# Designing a Minibinder Against a Polyketide Cyclase

The target is a polyketide cyclase from an unclassified Candidatus Rokubacteria.

Target sequence: MRWFTLDRVDLDYGRTGPHRVCHAAVLDVPPARVFEVLTGDGWLEWFPDMRQIEWSPPRGVGGTRHVRLGHSEARERFLAWEPATRFAFSVERSTVRALKAILVDFRLTPIADGRRARVDLCWHYELRGAWRPLHFLVRRRFRVIVEAALAGLEKFVNARSVDRDMAG

Starting minibinder: NDDDEGDVDEVPKDLPKLGMPPDVSPDELREQGFPEEEARAIPSMPSREKVAALLSAKRAVNAAAQ

The two are predicted to dock like this:
């Protein structure tokens, strides 16, 4: 399987990059709980088609994660690791030639006196030249993924919250 | 650089990796500036042919706008 190196980007890419897909959801848990889920292995259950996940130290900025998504693989590098506030990473290598750069940025905001969290997820990205004329297809696909990811996260978190309530 | 136009044949290889069916509608193609004839014809093509037709037509639309 062939691997491709993506452009190295930093957090400023969210402002300077050419394309963005964003979605938001409100979850019935505090932001700290959302952050714990985002930095754990629950991705195998809530994220669409996540098949394998392997974390490499450190547990923070500069660490990496290897993921397998259906028929593709990626190595991600963490750029923000801020408990209760922000989890963000770029993809530094992948098996998909189409992507020149991508930054995935989760922002968490407390609401209802910190009992609930607003989650804003943005994918910031750029396509390689051959894919640029087809950006409208890629944007459509990425919207589906981002929306499904937040719906899955909401369902995953709410199932745990309900279980805790029933137990107590 | 790996981005040049010589890589157009690589697009079909990425479709399954991105989980993308190449389904498009005539209305979607009209919104993207495709001529009516292509907007009607492309959606029913087989997947490989459809991708090639989309790339060829989009380049022609972009060239005409210059």
């Amino acid at each position: 399987m062939r691997w491709f190196t993506l452009d190295r980007v930093d957090l400023d890419y969210g402002r300077t990059g050419p394309h963005r897909v964003c979605h938001a959801a409100v979850l019935d848990v505090p932001p700290a709980r959302v952050f714990e889920v985002l930095t754990g292995d629950g991705w195998l259950e809530w994220f669409p088609d996540m098949r394998q996940i392997e974390w490499s130290p450190p547990r923070g900025v500069g660490g990496t994660r290897h993921v397998r998504l259906g028929h593709s693989e990626a190595r991600e590098r963490f750029l923000a690791w801020e408990p209760a506030t922000r989890f963000a990473f770029s993809v530094e290598r992948s098996t998909v030639r189409a992507l020149k750069a991508i930054l995935v940025d989760f922002r968490l905001t407390p609401i209802a006196d910190g009992r609930r969290a607003r989650v804003d997820l943005c994918w910031h990205y750029e396509l390689r030249g051959a894919w640029r004329p087809l950006h409208f297809l890629v944007r459509r696909r990425f919207r589906v993924i981002v929306e499904a990811a937040l719906a899955g996260l909401e369902k995953f978190v709410n199932a745990r919250s309900v279980d805790r309530d029933m137990a107590g | 650089n790996d981005d040049d136009e010589g890589d157009v044949d690589e697009v079909p290889k990425d479709l399954p990796k991105l989980g993308m069916p190449p389904d498009v509608s005539p209305d979607e193609l009209r919104e993207q500036g495709f001529p009516e004839e292509e907007a009607r014809a492309i959606p029913s093509m087989p997947s490989r042919e459809k991708v090639a037709a989309l790339l060829s037509a989009k380049r022609a639309v972009n060239a005409a706008a210059q």

Structures and binding effects here are all computed; none has been measured in a laboratory.

## Round 1: D2->E/Q32->K

Problem: D2, at the start of the binder's helix 1, forms a salt bridge with the target's R97. Q32, on helix 2, rests against the target's F136. What happens when the acid gets longer and the neutral glutamine becomes a lysine?

Solution: A large predicted loss. The model no longer settles on a trustworthy docked arrangement, so there are no new contacts to read. E2 keeps its negative charge, so the likelier trouble is K32, which brings positive charge to an arginine-rich surface. The pair was tested together, so this stays a guess. The starting design remains the working design.

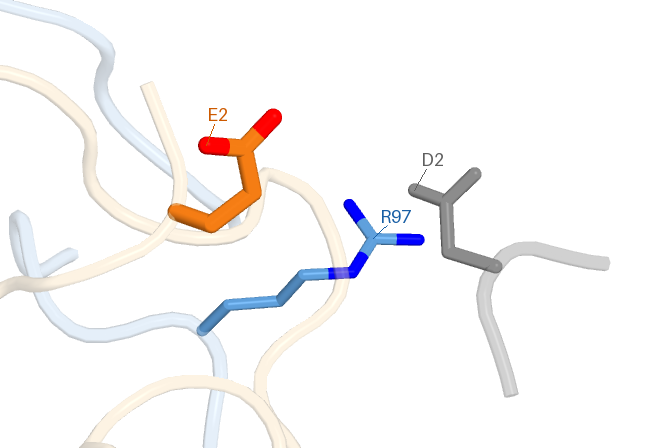
Close-up of D2->E near the target's R97, with the old side chain in gray, the new one in orange and target residues in blue. The close-ups each come from a single predicted structure, whose polar contacts are dashed; the description keeps to bonds found in a majority of the models.

## Round 2: L18->F/D23->R

Problem: L18, late in helix 1, sits against the target's V96 and W131, and its backbone hydrogen-bonds to R141. D23, in the following loop, uses its backbone to hydrogen-bond to the target's R140. Can a larger aromatic ring and a reversed charge fit here?

Solution: This pair is predicted to diminish binding severely, again with no reliable pose. R23 would put a positive charge close to the target's R140, and like charges repel; F18 may also be too bulky. The two effects can't be separated, and the working design is unchanged.

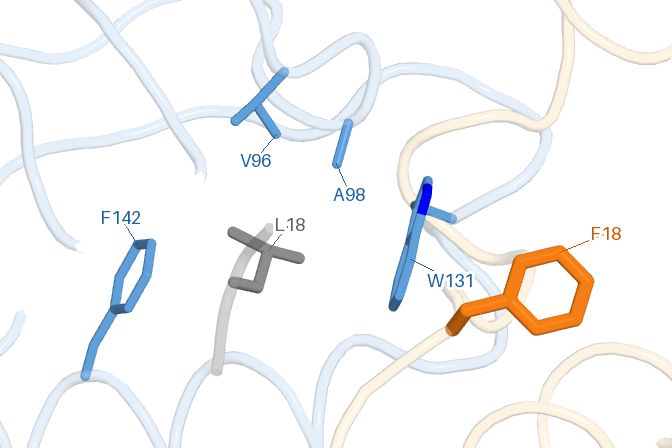
Close-up of L18->F with the target's V96, A98, W131 and F142.

## Round 3: P12->V/K17->N

Problem: Both residues are on helix 1. P12 has no lasting contact with the target. K17 hydrogen-bonds through its side chain to the backbone of the target's T95 and lies along V96. What do a valine and a shorter, uncharged asparagine do?

Solution: A large predicted gain, and the double mutant becomes the working design. N17 keeps the hydrogen bond to T95 but gives up V96, while V12 still touches nothing steadily. Elsewhere, D7 and E10 now reach the target's A130, and E10 also hydrogen-bonds to its backbone. Proline fits poorly inside a helix, so its removal may help helix 1 settle, though nothing here separates the two mutations.

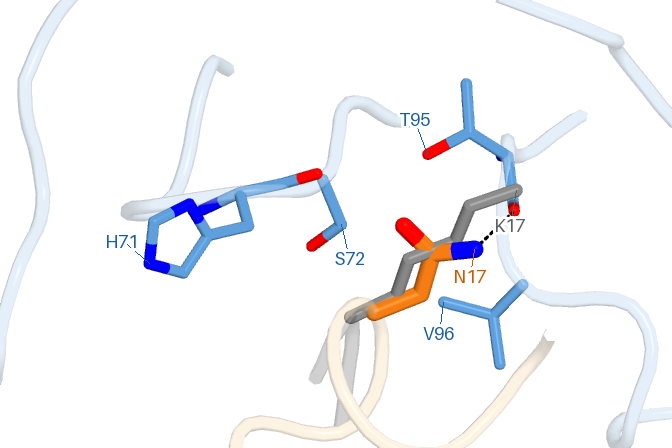
Close-up of K17->N with the target's H71, S72, T95 and V96.

## Round 4: D7->N/R59->Q/N62->Y

Problem: D7, on helix 1, now sits against the target's A130. On helix 4, R59 lies on P133 and N62 only grazes that same proline. Can the binder trade two charges for neutral side chains and take on a tyrosine?

Solution: The triple mutant brings a predicted loss, so it is set aside. N7 stays on A130, but Q59 and Y62 have no lasting contact. D14 gains a salt bridge with the target's R97, yet loses V96 and its hydrogen bond to R97's backbone. K58 picks up F136. The lost contacts plausibly outweigh the new ones, but no single mutation can be blamed.

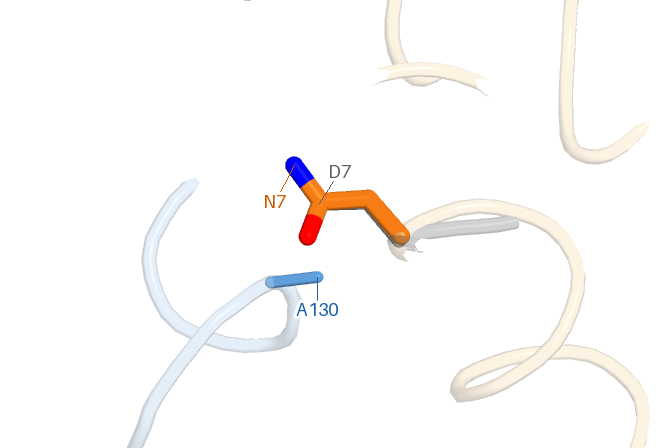
Close-up of D7->N beside the target's A130.

## Round 5: N62->D

Problem: N62, on helix 4, brushes the target's P133 and does little else. Does a negative charge at this edge position matter?

Solution: It is predicted to boost binding, and D62 joins the working design. The contacts don't explain why. D62 grazes P133 just as N62 did, and the one new contact, K58 against the target's F136, also appeared in the previous round's weaker variant.

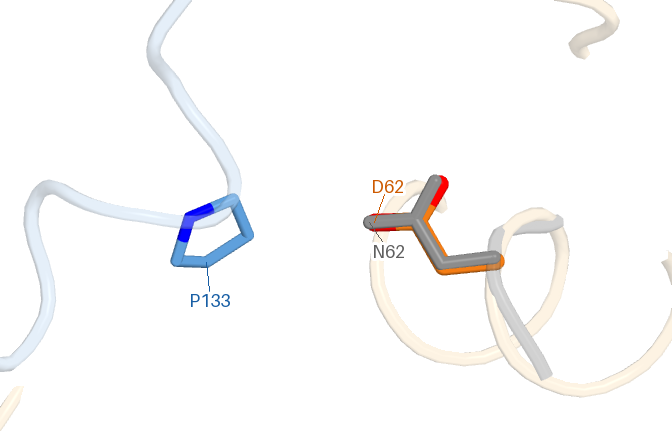
Close-up of N62->D near the target's P133.

## Round 6: D14->E/L18->T/M20->R

Problem: D14, on helix 1, touches the target's V96, R97 and W131, with side-chain hydrogen bonds to W131 and to the backbone of R97 and A98. L18 covers V96 and W131, and M20, in the loop, lies against W131, L137 and R141. How much of this survives a longer acid, a small polar residue and an arginine?

Solution: Binding is predicted to fall sharply, and the working design stands. E14 keeps its predecessor's contacts and adds A98. T18 and R20, however, lose all steady contact, L15 comes away from W131, and G19 loses its backbone hydrogen bond to R141. The likely cause is the loss of greasy side chains from a largely nonpolar patch.

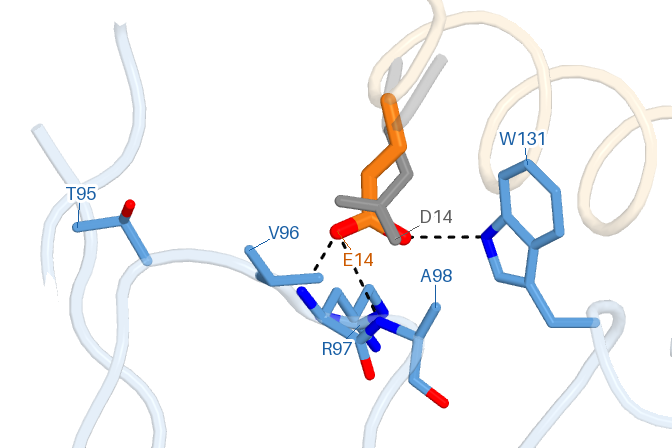
Close-up of D14->E with the target's T95, V96, R97, A98 and W131.

## Round 7: P16->V/V24->S/E28->Q

Problem: P16, on helix 1, has no steady partner. V24, in the loop, skims the target's L137 and R140. E28, on helix 2, forms a salt bridge with R140. Can these positions become valine, serine and glutamine?

Solution: The computed result is a steep drop, with no dependable pose to inspect. Q28 has no charge, so it can't keep the salt bridge with R140, which is a reasonable suspect. P16->V and V24->S may contribute too. Nothing is carried forward.

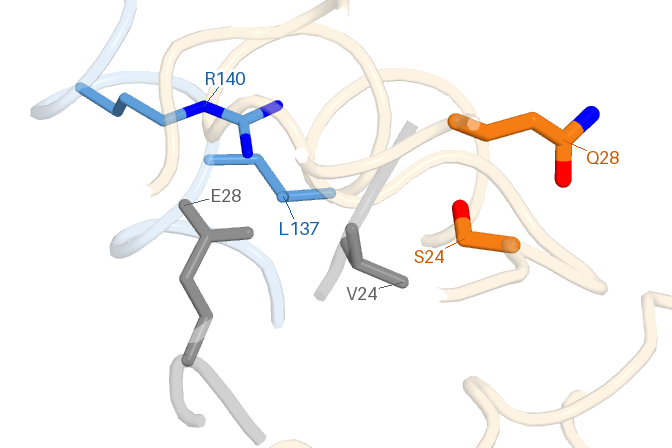
Close-up of E28->Q and V24->S with the target's L137 and R140.

## Round 8: E10->I/D14->S/V24->I

Problem: E10 lies against the target's R97 and A130 and hydrogen-bonds to A130's backbone. D14 makes its hydrogen bonds to W131 and to the backbone of R97 and A98. V24 skims L137 and R140. Could more grease and less charge serve better?

Solution: No; the predicted loss is large. I10 still covers R97 and A130 but can't hydrogen-bond through its side chain, and S14 keeps only W131. I24 does gain F136 and L137, N17 touches V96, and L55 reaches P133. Those additions don't compensate, perhaps because two acids have gone from beside a positively charged arginine. The working design stays put.

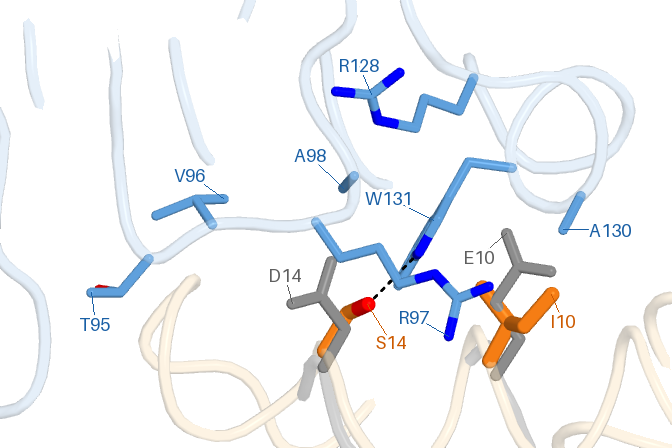
Close-up of D14->S and E10->I with the target's T95, V96, R97, A98, R128, A130 and W131.

## Round 9: E5->Q

Problem: E5 is on helix 1 but has no lasting contact with the target. Does its charge matter anyway?

Solution: Predicted binding is about the same, and the working design is kept. Q5 also touches nothing steadily, which fits a position away from the interface.

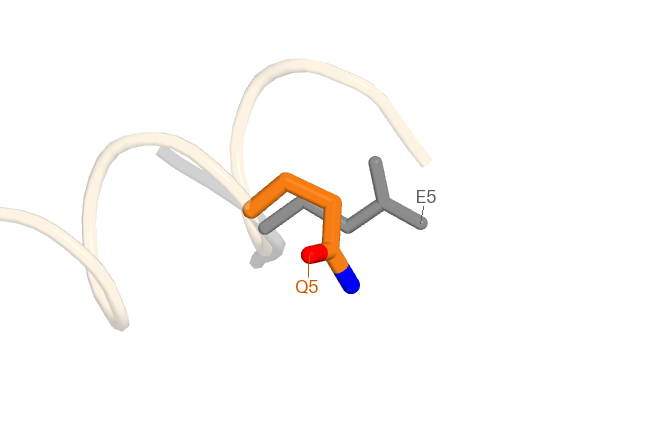
Close-up of E5->Q, with no target residue close enough to be drawn.

## Round 10: R40->Q

Problem: R40, on helix 3, has no steady target contact either. Is its positive charge felt from a distance?

Solution: Apparently not: the prediction barely moves. Q40 remains out of contact, and the mutation is not carried forward.

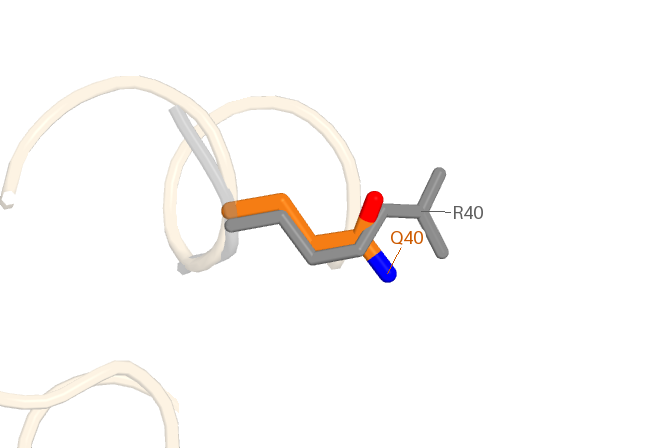
Close-up of R40->Q, with no target residue close enough to be drawn.

## Round 11: G19->D/V24->K

Problem: G19, in the loop after helix 1, hydrogen-bonds through its backbone to the target's R141. V24, further along, skims L137 and R140. Will this loop accept two charged side chains?

Solution: Another large predicted loss, without a credible pose. K24 would place positive charge near R140, an unfavorable pairing. D19 could also disturb a spot where glycine has no side chain to accommodate. Which matters more is unknown, and the working design is retained.

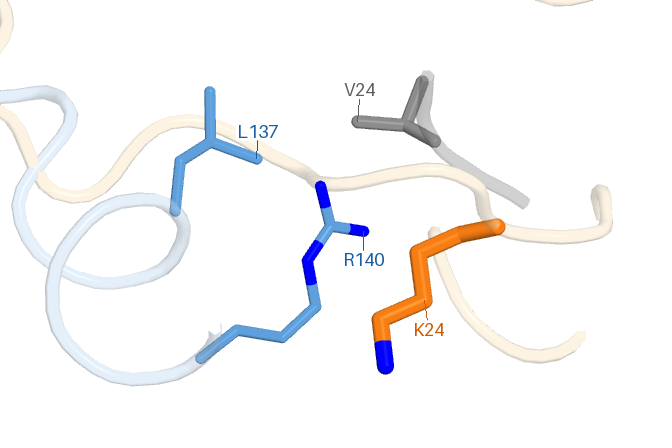
Close-up of V24->K with the target's L137 and R140.

## Round 12: N17->F/Q32->N

Problem: N17, gained earlier on helix 1, hydrogen-bonds to the backbone of the target's T95. Q32, on helix 2, rests on F136. What if the first becomes a large aromatic and the second gets shorter?

Solution: No meaningful change is predicted, so neither mutation is kept. F17 drops the T95 hydrogen bond and lies against H71 and S72 instead. N32 stays on F136, which E28 now touches as well. One set of contacts seems to have been exchanged for another of similar worth.

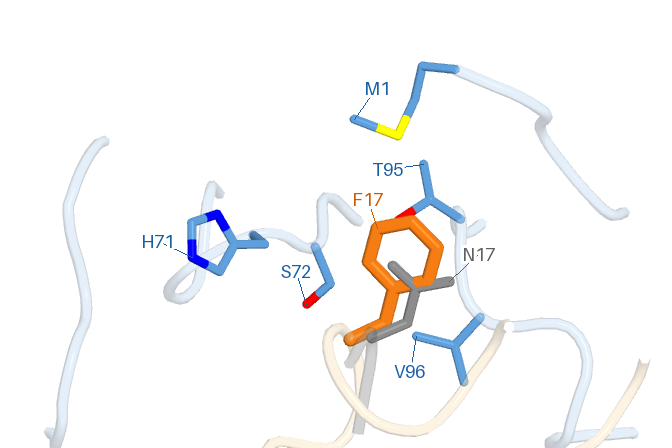
Close-up of N17->F with the target's M1, H71, S72, T95 and V96.

## Round 13: D4->E

Problem: D4, near the start of helix 1, has no steady target contact. Does a longer acid find one?

Solution: It doesn't, and predicted binding holds level. Charge is preserved and E4 remains out of contact, so little was likely to change. The working design carries on as before.

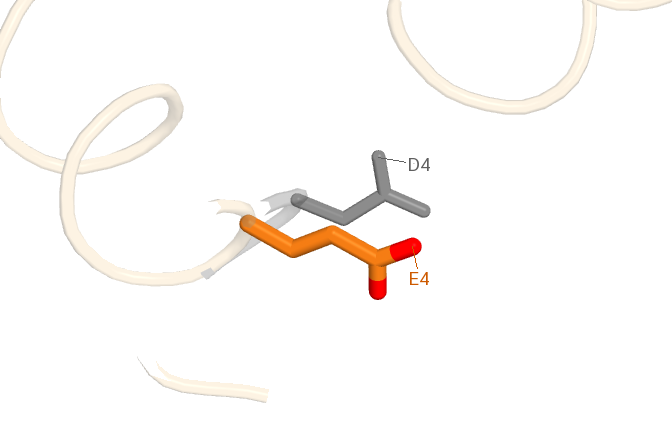
Close-up of D4->E, with no target residue close enough to be drawn.

## Round 14: E5->Q/K13->A/P21->Q

Problem: E5 and K13, both on helix 1, lack lasting target contacts, and P21, in the loop, just grazes R140. Can changes at such quiet positions add up to anything?

Solution: Yes, a predicted gain, and all three enter the working design. Q5 and A13 still touch nothing steadily, and Q21 only grazes R140. The one new contact is N17 against V96. E5->Q made no difference alone, so the benefit probably needs K13->A, P21->Q or the combination, but the contacts don't say which.

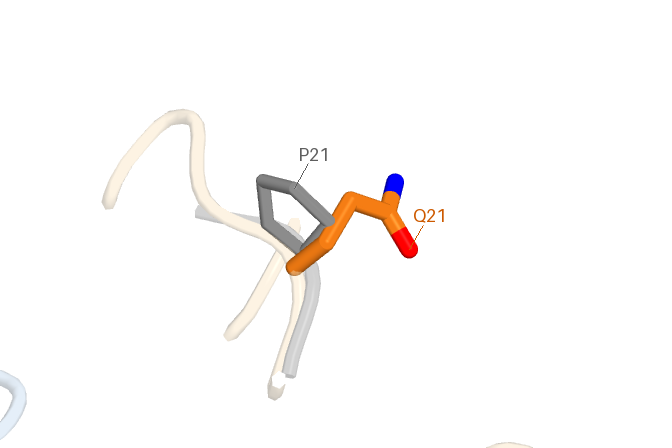
Close-up of P21->Q, with no target residue close enough to be drawn.

## Round 15: V11->W/Q32->V/D62->F

Problem: V11, on helix 1, sits against the target's A130, W131 and L134. Q32 covers F136, and D62 grazes P133. Does extra hydrophobic bulk improve the fit?

Solution: It is predicted to diminish binding greatly, so the mutations are dropped. W11 gains L137 and a hydrogen bond to A130's backbone, V32 stays on F136, and L54 and K58 reach L134. But F62 has no steady contact, E10 loses A130, and D14 loses its hydrogen bond to W131. The larger tryptophan may be crowding out its polar neighbors.

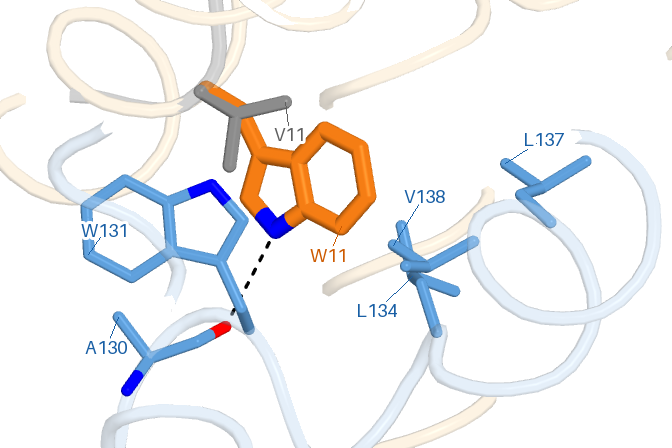
Close-up of V11->W with the target's A130, W131, L134, L137 and V138.

## Round 16: Q32->L

Problem: Q32 rests on the target's F136, a greasy aromatic. Tested alone, is leucine a better partner?

Solution: The prediction is a tie, and glutamine stays. L32 remains on F136, but L29 moves off that residue and E28 no longer lies along R140. A better match in polarity may simply be offset by those losses.

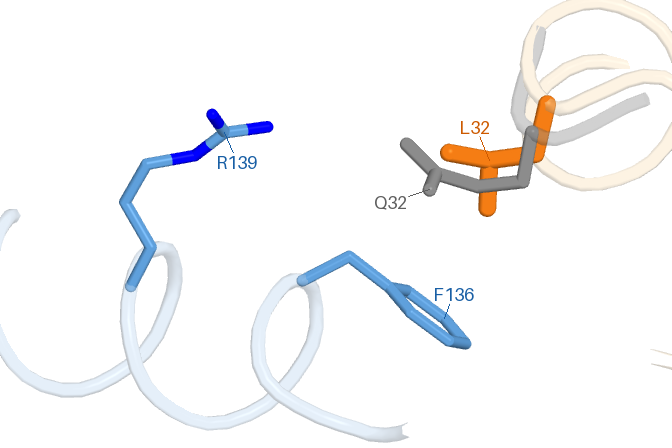
Close-up of Q32->L with the target's F136 and R139.

## Round 17: E10->I/L54->H

Problem: E10 now has a salt bridge with the target's R97 as well as its hydrogen bond to A130's backbone. L54, on helix 4, skims L134, F136 and L137. Can isoleucine and histidine take over?

Solution: A large predicted loss, with no trustworthy pose. I10 can't form a salt bridge, and H54 is more polar than the leucine it replaces beside nonpolar residues. Either could be responsible. The working design stays as it was after E5->Q/K13->A/P21->Q.

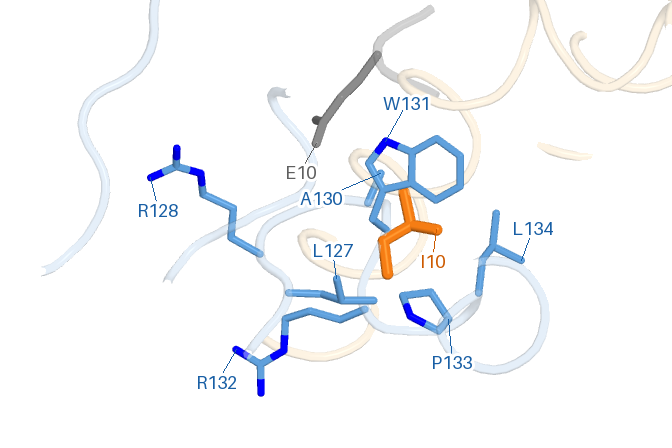
Close-up of E10->I with the target's L127, R128, A130, W131, R132, P133 and L134.

## The final design

The best design combines P12->V, K17->N, N62->D, E5->Q, K13->A and P21->Q, with a large predicted gain over the start.

Final minibinder: NDDDQGDVDEVVADLPNLGMQPDVSPDELREQGFPEEEARAIPSMPSREKVAALLSAKRAVDAAAQ

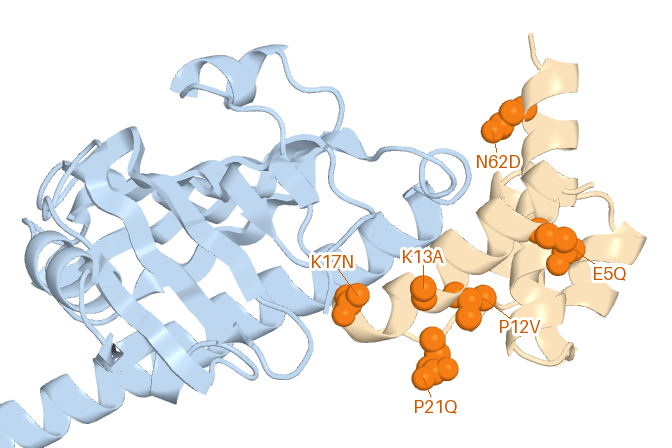
The whole final complex, with the target in pale blue, the binder in pale orange and the side chains that differ from the start as orange spheres.

## What this target wants from a binder

The predictions favor a helix 1 that mixes acids with hydrophobic residues. E10 and D14 should stay acidic near the target's R97; replacing them with neutral residues appeared only in losing combinations. V11, L15, L18 and M20 supply the nonpolar surface around W131. Moderate size looks safer than bulk, since V11->W and L18->F both came with large losses, though never alone.

On helix 2, E28 suits the target's R140, and L29 covers F136. Position 32 is tolerant: leucine alone and asparagine in a pair made little difference, while lysine appeared in a poor pair. Position 17 accepts asparagine or phenylalanine, through different contacts.

In the loop, G19 and V24 are best left alone, as every change tried there came with a large loss. On helix 4, L55, K58 and R59 meet L134, P133 and F136, and aspartate is favored at 62 for reasons the contacts don't show.

Above all, avoid adding positive charge beside the target's arginines or removing the acids that face them. Positions without steady contact, such as 4, 5 and 40, are freer to vary.